# A nanobody against a fibronectin type-III domain of collagen VII

The starting design was a 126-residue nanobody (VHH) set against the strands of a fibronectin type-III domain from the human collagen alpha-1(VII) chain. All structures and binding outcomes here were computed from models of the complex, not measured.

Target sequence: GPELTIQNTTAHSLLVAWRSVPGATGYRVTWRVLSGGPTQQQELGPGQGSVLLRDLEPGTDYEVTVSTLFGRSVGPATSLMARTDAS

Starting design: QVQLVESGGGSVQAGGSLRLSCAASGNTRSLLFMGWFRQAPGKEREGVAALLTSSGKTYYADSVKGRFTVSLDNAKNTVYLQMNSLKPEDTALYYCAAGQAFLSDNLNPVNNAVYWGQGTQVTVSA

Backbone model:
Amino acid sequence: GPELTIQNTTAHSLLVAWRSVPGATGYRVTWRVLSGGPTQQQELGPGQGSVLLRDLEPGTDYEVTVSTLFGRSVGPATSLMARTDAS
Amino acid sequence: QVQLVESGGGSVQAGGSLRLSCAASGNTRSLLFMGWFRQAPGKEREGVAALLTSSGKTYYADSVKGRFTVSLDNAKNTVYLQMNSLKPEDTALYYCAAGQAFLSDNLNPVNNAVYWGQGTQVTVSA
């Protein structure tokens, strides 16, 4: 999957970025609290290489996964774990 | 700001053991992970072992599984790497690293959120 970076963190947000994957028709970004809870999801177009995850809890560990989309197929995924800043 | 200071490197014969230590100071509450990385001459730096500070969950490179153990002493803010059954190919400069984000699949720290120690040399002779 795409190599992921964190461009910025705040107490309530994570800015996740990646390099475009040739042939991708889009990306699926999911995130959840690492200790447990519901998974949130957002789909992005092929020209997008970043996403701002908002409304996060401070000082909290999240798992973020970015999957490459090829039409209706879900391609390779990459996950990172990140901690938001303390409030 | 976080400061990391490694110790415990040295020279041993193949089959021997060493224990590396990395003491962390400063804003250590911001750290998601602490871990160990290594770089041999002419090679790229690679992840060796890491742990998540909140749960203690550990991750290891395939090449060291069963031989190396990473652990954390919370009271001392110190992460250790116990290296057993050392091989000549383990020879490298070993770095402590810690940060706010981590790629568990290949044990890579995420660039903009990483602190590094100065490194400690491990040399394993045949």

Numbering is sequential along each chain, with no antibody scheme, and residues belong to the binder unless marked as the target's.

CDR3 lay along a target strand, with Gln100 and Phe102 pairing backbone to backbone with target Arg83 and Met81. Further along the loop, Val110 and Asn112 reached target Ile6. In CDR1, Arg29 and Leu31 hydrogen-bonded through their backbones to target Arg83, while Leu32 rested on target Asp61, Met81, Ala82 and Arg83. In CDR2, Leu52 covered target Met81, and Thr53 and Ser54 bonded to target Arg83 and Asp61, respectively.

Each design was made from, and compared with, the best one so far, called the reference.

## The CDR loops and the target strands

With R29N+L52P in place, predicted binding fell sharply. Asn29 lost the backbone bond to target Arg83, Pro52 left target Met81, and Leu32 and Ser54 let go of target Asp61. New CDR3 contacts did not compensate. Proline may have distorted CDR2, but neither swap was tried alone.

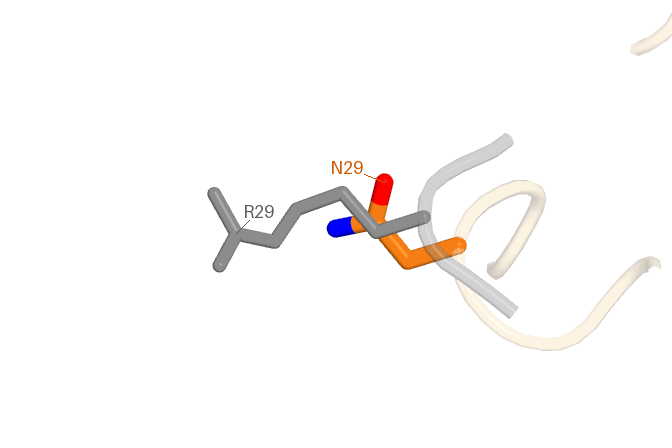
R29N, with the old side chain gray and the new one orange; target residues, blue in close-ups, are too distant to be drawn here. These views use one predicted model apiece and draw its polar contacts as dashes; the description keeps to bonds found in a majority of the models.

A101V+P109K rendered the binder more potent in the prediction, and this design became the reference. Ala101 had touched target Ala82, whereas the larger valine lay against hydrophobic target Ile6 and Leu80. Lys109 formed a salt bridge with target Glu3, where proline had made no lasting contact. Asn111 engaged target Leu4 and Thr5 as Val110 withdrew from target Thr5 and Ile6.

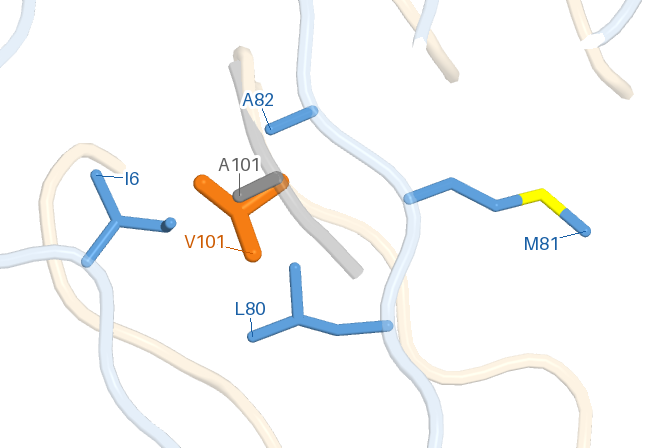
A101V beside target Ile6, Leu80, Met81 and Ala82.

The S104A+A113K variant was expected to bind more tightly than the reference, and both swaps were carried forward. Position 104 only grazed target Met81 before and after. Lys113 reached target Thr9, which alanine had not, while Val101 slipped off target Leu80. Lysine's reach may have helped, though its share was not isolated.

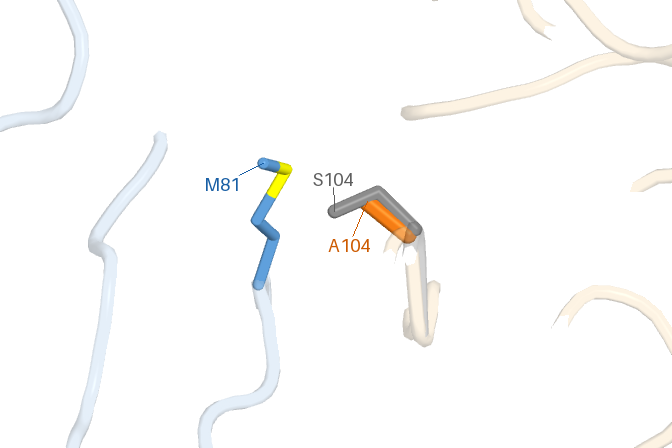
S104A beside target Met81.

## Around target Asp61, Arg83 and Thr5

When L52N+S54T was introduced, predicted binding weakened greatly. Leu52 had covered target Met81 and Ser54 had bonded to target Asp61, but the variant could not be placed reliably. A polar asparagine would plausibly suit the methionine less well than leucine did.

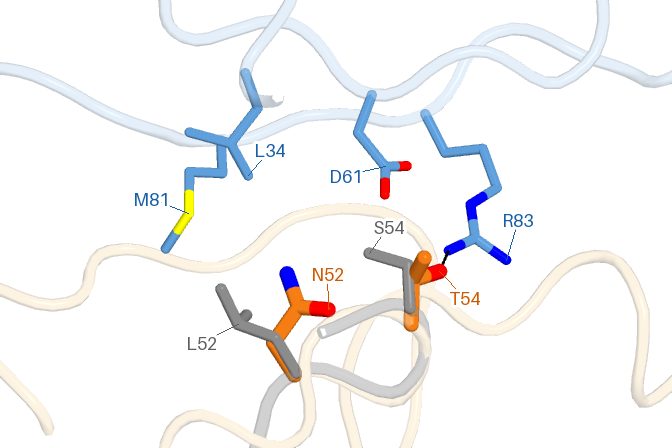
L52N+S54T with target Leu34, Asp61, Met81 and Arg83.

The N111Y form gripped the target less tightly in the model. Asn111 had hydrogen-bonded to the backbone of target Leu4 and Ile6 and leaned on target Thr5. Tyrosine kept only the last of these contacts, suggesting that a bulky ring fitted this strand edge less well than a small amide.

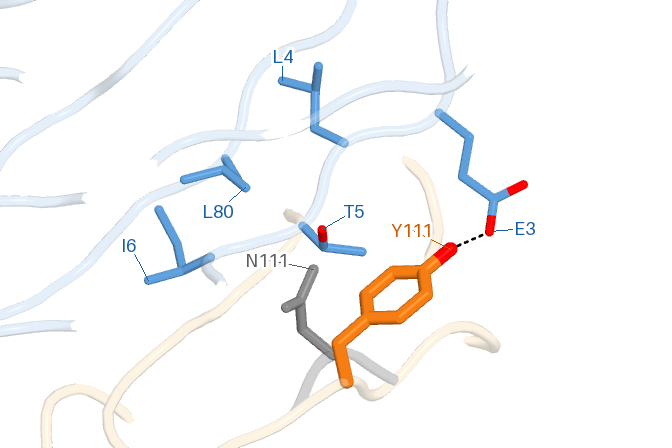
N111Y with target Glu3, Leu4, Thr5, Ile6 and Leu80.

For L31W+Q100Y, the prediction was a large regression from the reference. Both positions kept their own backbone bonds to target Arg83, but Tyr100 lost glutamine's hydrogen bonds to target Thr9, Asp85 and the Arg83 backbone. Thr53 and Ser54 also lost their bonds, and Arg29 brought its positive charge close to that of target Arg83. Glutamine's amide can both donate and accept hydrogen bonds, so its removal was a likely cost, although Trp31 may have contributed.

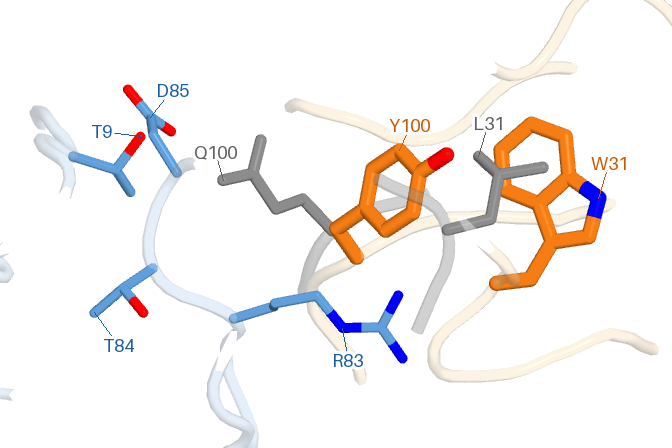
L31W+Q100Y with target Thr9, Arg83, Thr84 and Asp85.

With L32A+S54L in place, computed binding dropped steeply. Ala32 touched target Met81 and Arg83 but no longer reached target Asp61 or Ala82. Leu54, having no hydroxyl, traded the hydrogen bond to target Asp61 for contact with target Arg83. Both swaps thus gave up the same aspartate, which may explain the drop.

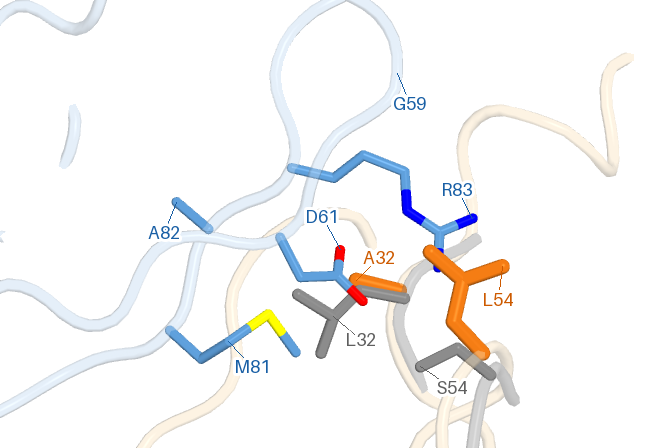
L32A+S54L with target Gly59, Asp61, Met81, Ala82 and Arg83.

## CDR3 and its neighbours along the strand edges

L103S made the binder more potent than the reference in the model, and it was kept. Both leucine and serine only brushed target Leu80. Elsewhere, Val101 regained target Leu80 and Lys109 bonded to the backbone of target Leu4, while Asn111 lost its hold on target Leu4, Thr5 and Ile6. Position 103's own contacts did not explain the gain; a small polar residue may have let the loop settle differently.

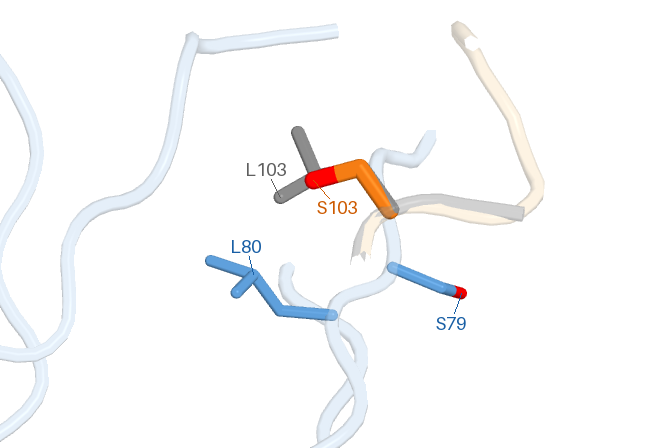
L103S beside target Ser79 and Leu80.

The V101A+N111M variant was expected to bind far less tightly than the reference. Ala101 kept target Ile6 but exchanged target Leu80 for Ala82. Met111 settled on that leucine, which asparagine had only skimmed. Phe102 gained contact with target Met81 and Lys109 a salt bridge with target Glu3, so the contacts did not readily account for so large a loss.

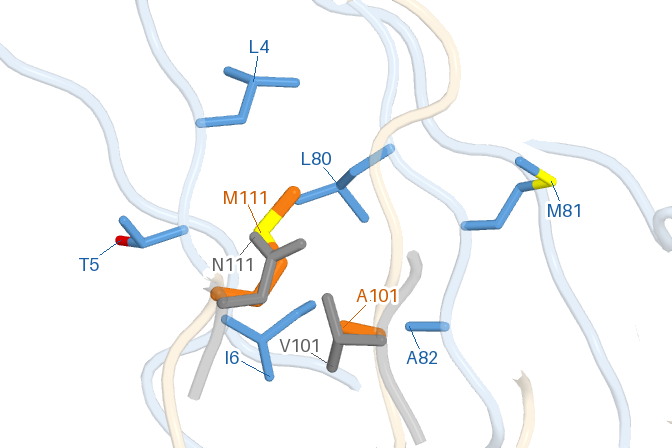
V101A+N111M with target Leu4, Thr5, Ile6, Leu80, Met81 and Ala82.

When F102P+S103M was introduced, modelled binding weakened severely. No dependable arrangement of the complex emerged. Ser103 had hardly touched the target, but Phe102 had paired with the backbone of target Met81. Proline lacks a backbone amide hydrogen and fits strands poorly, so it may have broken that pairing.

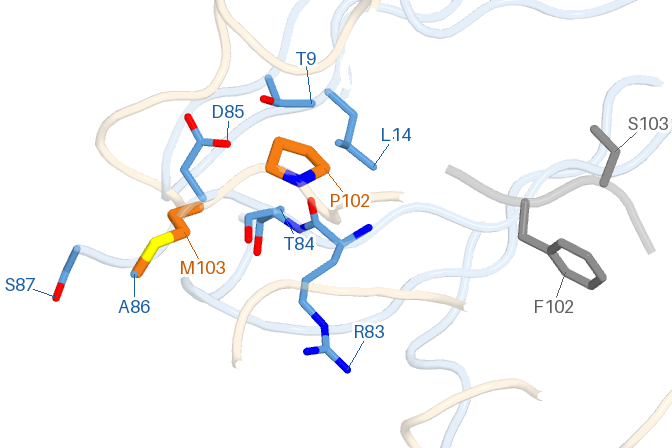
F102P+S103M laid onto the earlier design's pose, with target Thr9, Leu14 and Arg83 through Ser87.

The L32E+N112W form was predicted to grip the target far less tightly. Its position on the target was uncertain. Leu32 had sat against target Asp61, Met81 and Ala82, where glutamate would probably meet a like charge. Asn112 had bonded to the backbone of target Ile6, a role that tryptophan might be too bulky to fill.

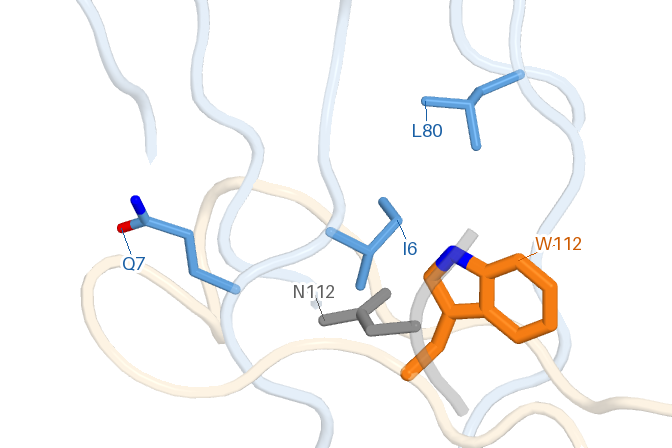
N112W laid onto the earlier design's pose, with target Ile6, Gln7 and Leu80.

For S30N+F102Y, the prediction was essentially no change, and the reference stood. Ser30 had grazed target Arg83, whereas Asn30 bonded to the backbone of target Ala86. Tyr102 preserved the backbone pairing with target Met81 and also rested against that residue. The added contacts brought no evident benefit.

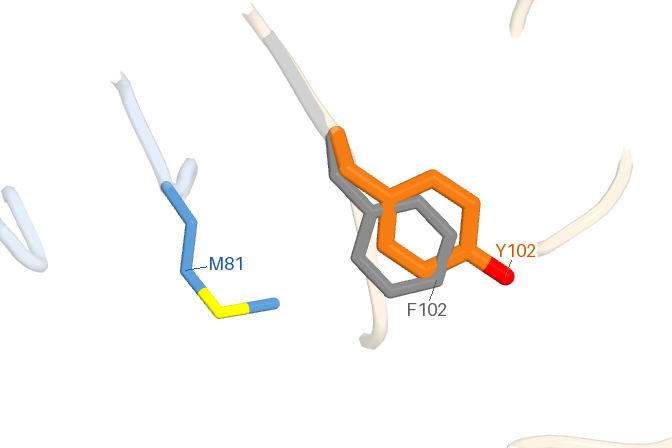
F102Y beside target Met81.

With K109P in place, predicted binding fell. Lysine had lain against target Glu3 and bonded to the backbone of target Leu4, and the restored proline did neither. This lone reversal supported a contribution from Lys109 itself, probably through its reach and its positively charged, hydrogen-donating tip.

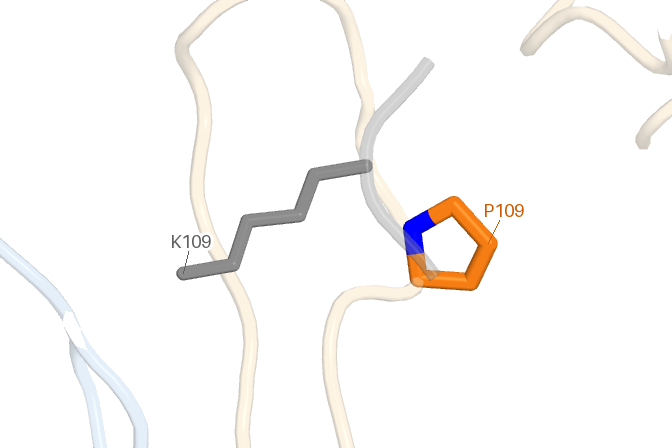
K109P, with the old binder laid onto the new pose and no target residue near enough to draw.

## The patch around target Met81

L32V+V101A left the binder much less potent than the reference in the prediction. Val32 touched target Ala82 and Arg83 but lost target Asp61 and Met81, while Ala101 still contacted target Ile6 and Leu80. Gln100 lost side-chain bonds to target Asp85 and the Arg83 backbone. Shortening both side chains may have shifted how the loops sat.

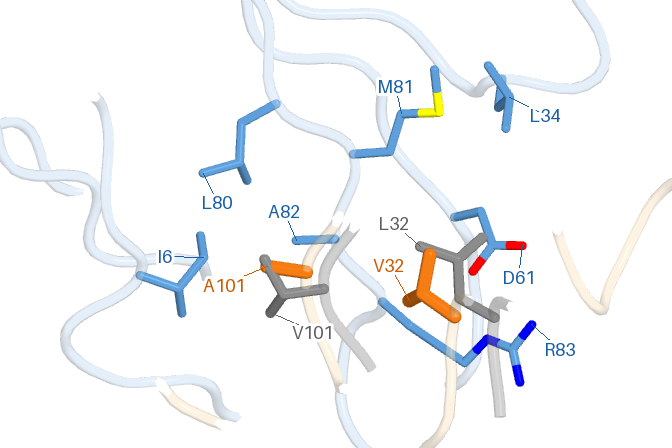
L32V+V101A with target Ile6, Leu34, Asp61 and Leu80 through Arg83.

The L32M variant was expected to bind about as well as the reference and was not adopted. Methionine kept leucine's contacts with target Asp61, Met81 and Ala82 and added target Arg83. A hydrophobic side chain of similar bulk apparently served equally well.

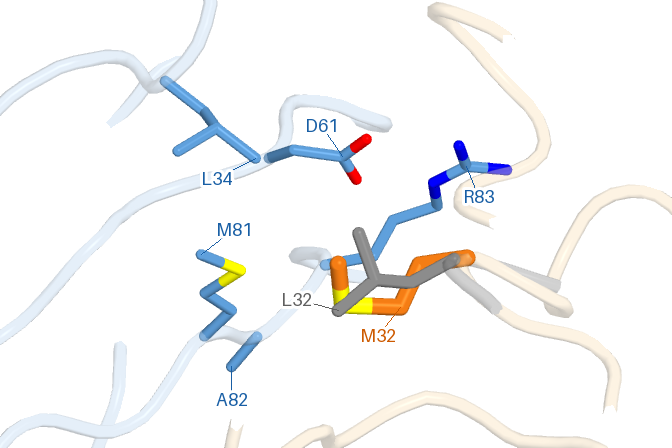
L32M with target Leu34, Asp61, Met81, Ala82 and Arg83.

When V101A+A104V was introduced, computed binding weakened. Ala101 held target Ile6 but lost target Leu80. Val104 pressed on target Ser79 and Met81, where alanine had made little contact, and Asn111 regained target Leu4, Thr5 and Ile6. Every design that restored Ala101 fared worse, which pointed toward valine there, although a second swap was always present.

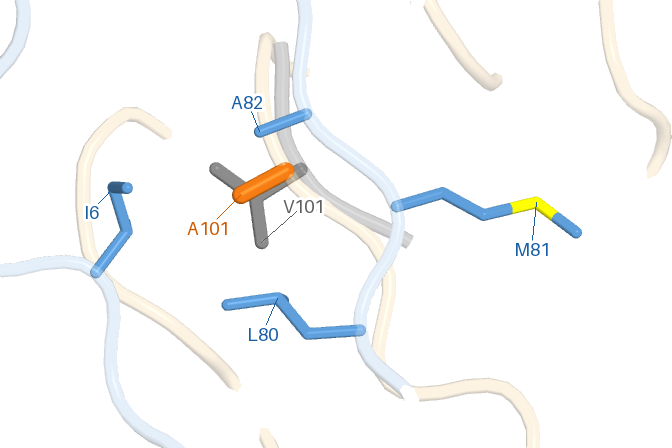
V101A beside target Ile6, Leu80, Met81 and Ala82.

The L32S+L52S form gripped the target much less tightly in the prediction. It had no trustworthy placement. Both leucines had touched target Met81, and small polar serines would presumably strip away that hydrophobic cover.

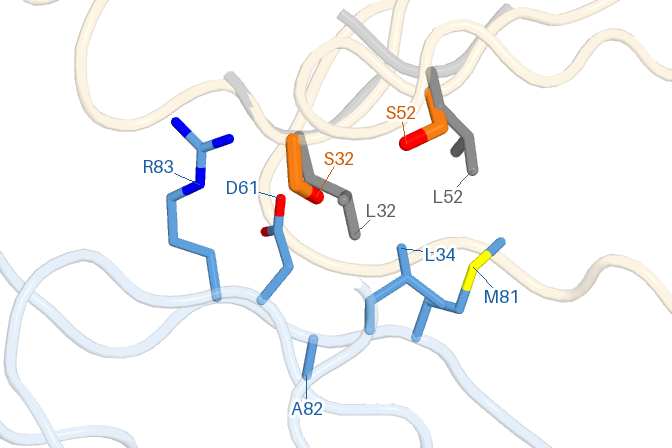
L32S+L52S with target Leu34, Asp61, Met81, Ala82 and Arg83.

For L31F+L32I, the computed result was about level with the reference, which was retained. Phe31 kept the backbone bond to target Arg83, an interaction that needs no particular side chain. Ile32 covered target Asp61, Met81 and Ala82 as leucine had, consistent with a preference for hydrophobic residues of that size.

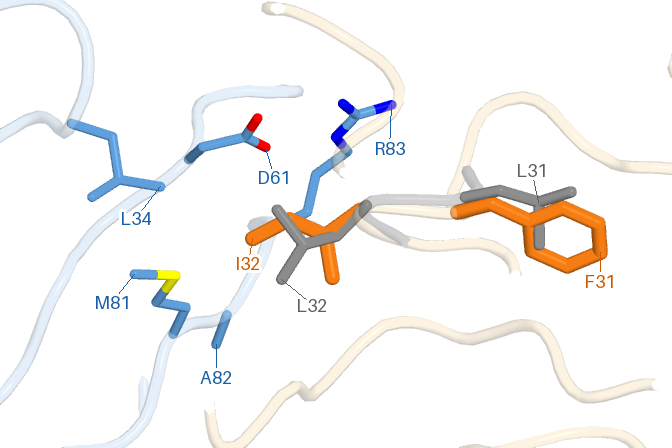
L31F+L32I with target Leu34, Asp61, Met81, Ala82 and Arg83.

With L52W+Y59M in place, predicted binding fell a long way. Trp52 still lay on target Met81, Met59 lost tyrosine's glancing contact with it, and Lys109 lost its bond to target Leu4. Tryptophan may have been too large, but these modest contact changes left the size of the fall unexplained.

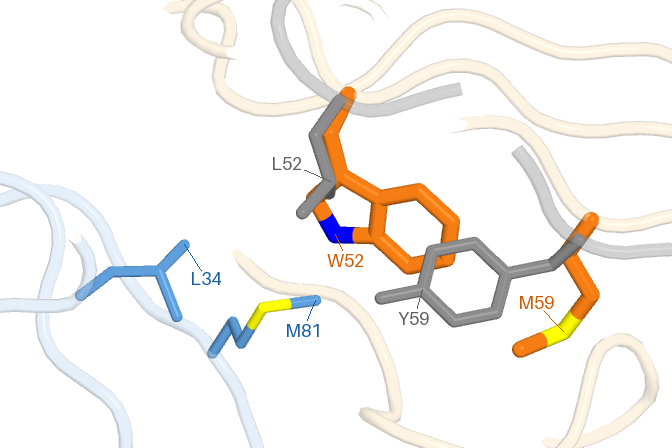
L52W+Y59M with target Leu34 and Met81.

## The whole interface

The best design carried A101V+L103S+S104A+P109K+A113K, all in CDR3. It was predicted to bind far better than the starting design, and its interface was modelled with confidence.

Final design: QVQLVESGGGSVQAGGSLRLSCAASGNTRSLLFMGWFRQAPGKEREGVAALLTSSGKTYYADSVKGRFTVSLDNAKNTVYLQMNSLKPEDTALYYCAAGQVFSADNLNKVNNKVYWGQGTQVTVSA

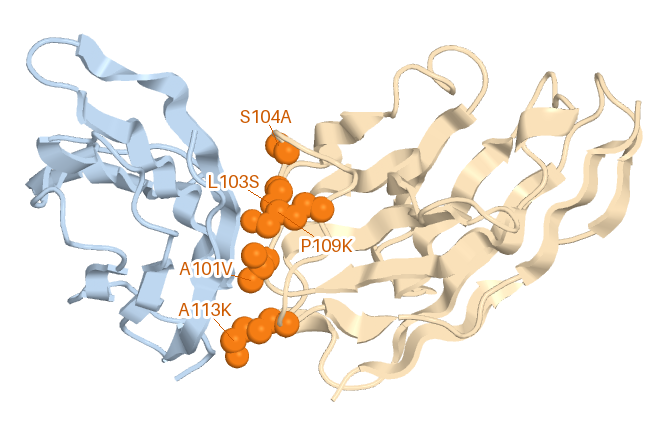
The whole final complex, with the target pale blue, the binder pale orange and side chains that differ from the start as orange spheres.

The predictions favored a CDR3 paired with the target's backbone at Met81 and Arg83. That meant glutamine at 100, bonding also to target Thr9 and Asp85, and phenylalanine or tyrosine at 102. Asp105 and Asn112 added bonds to the backbone of target Ser79 and Ile6. Around them, the favored residues were valine at 101 against target Ile6 and Leu80, small side chains at 103 and 104, and lysines at 109 and 113 near target Glu3 and Thr9. Of the retained swaps, only those at 103 and 109 were tested alone.

Around target Met81 and Asp61, the predictions favored leucine, methionine or isoleucine at 32, with Leu52 and Ser54 left in place. They disfavored proline at 109 and tyrosine at 111. On the less certain evidence of paired swaps, they also argued against small or acidic residues at 32, replacing Leu52 or Ser54, proline at 102, and bulky rings in place of the amides at 100 and 112.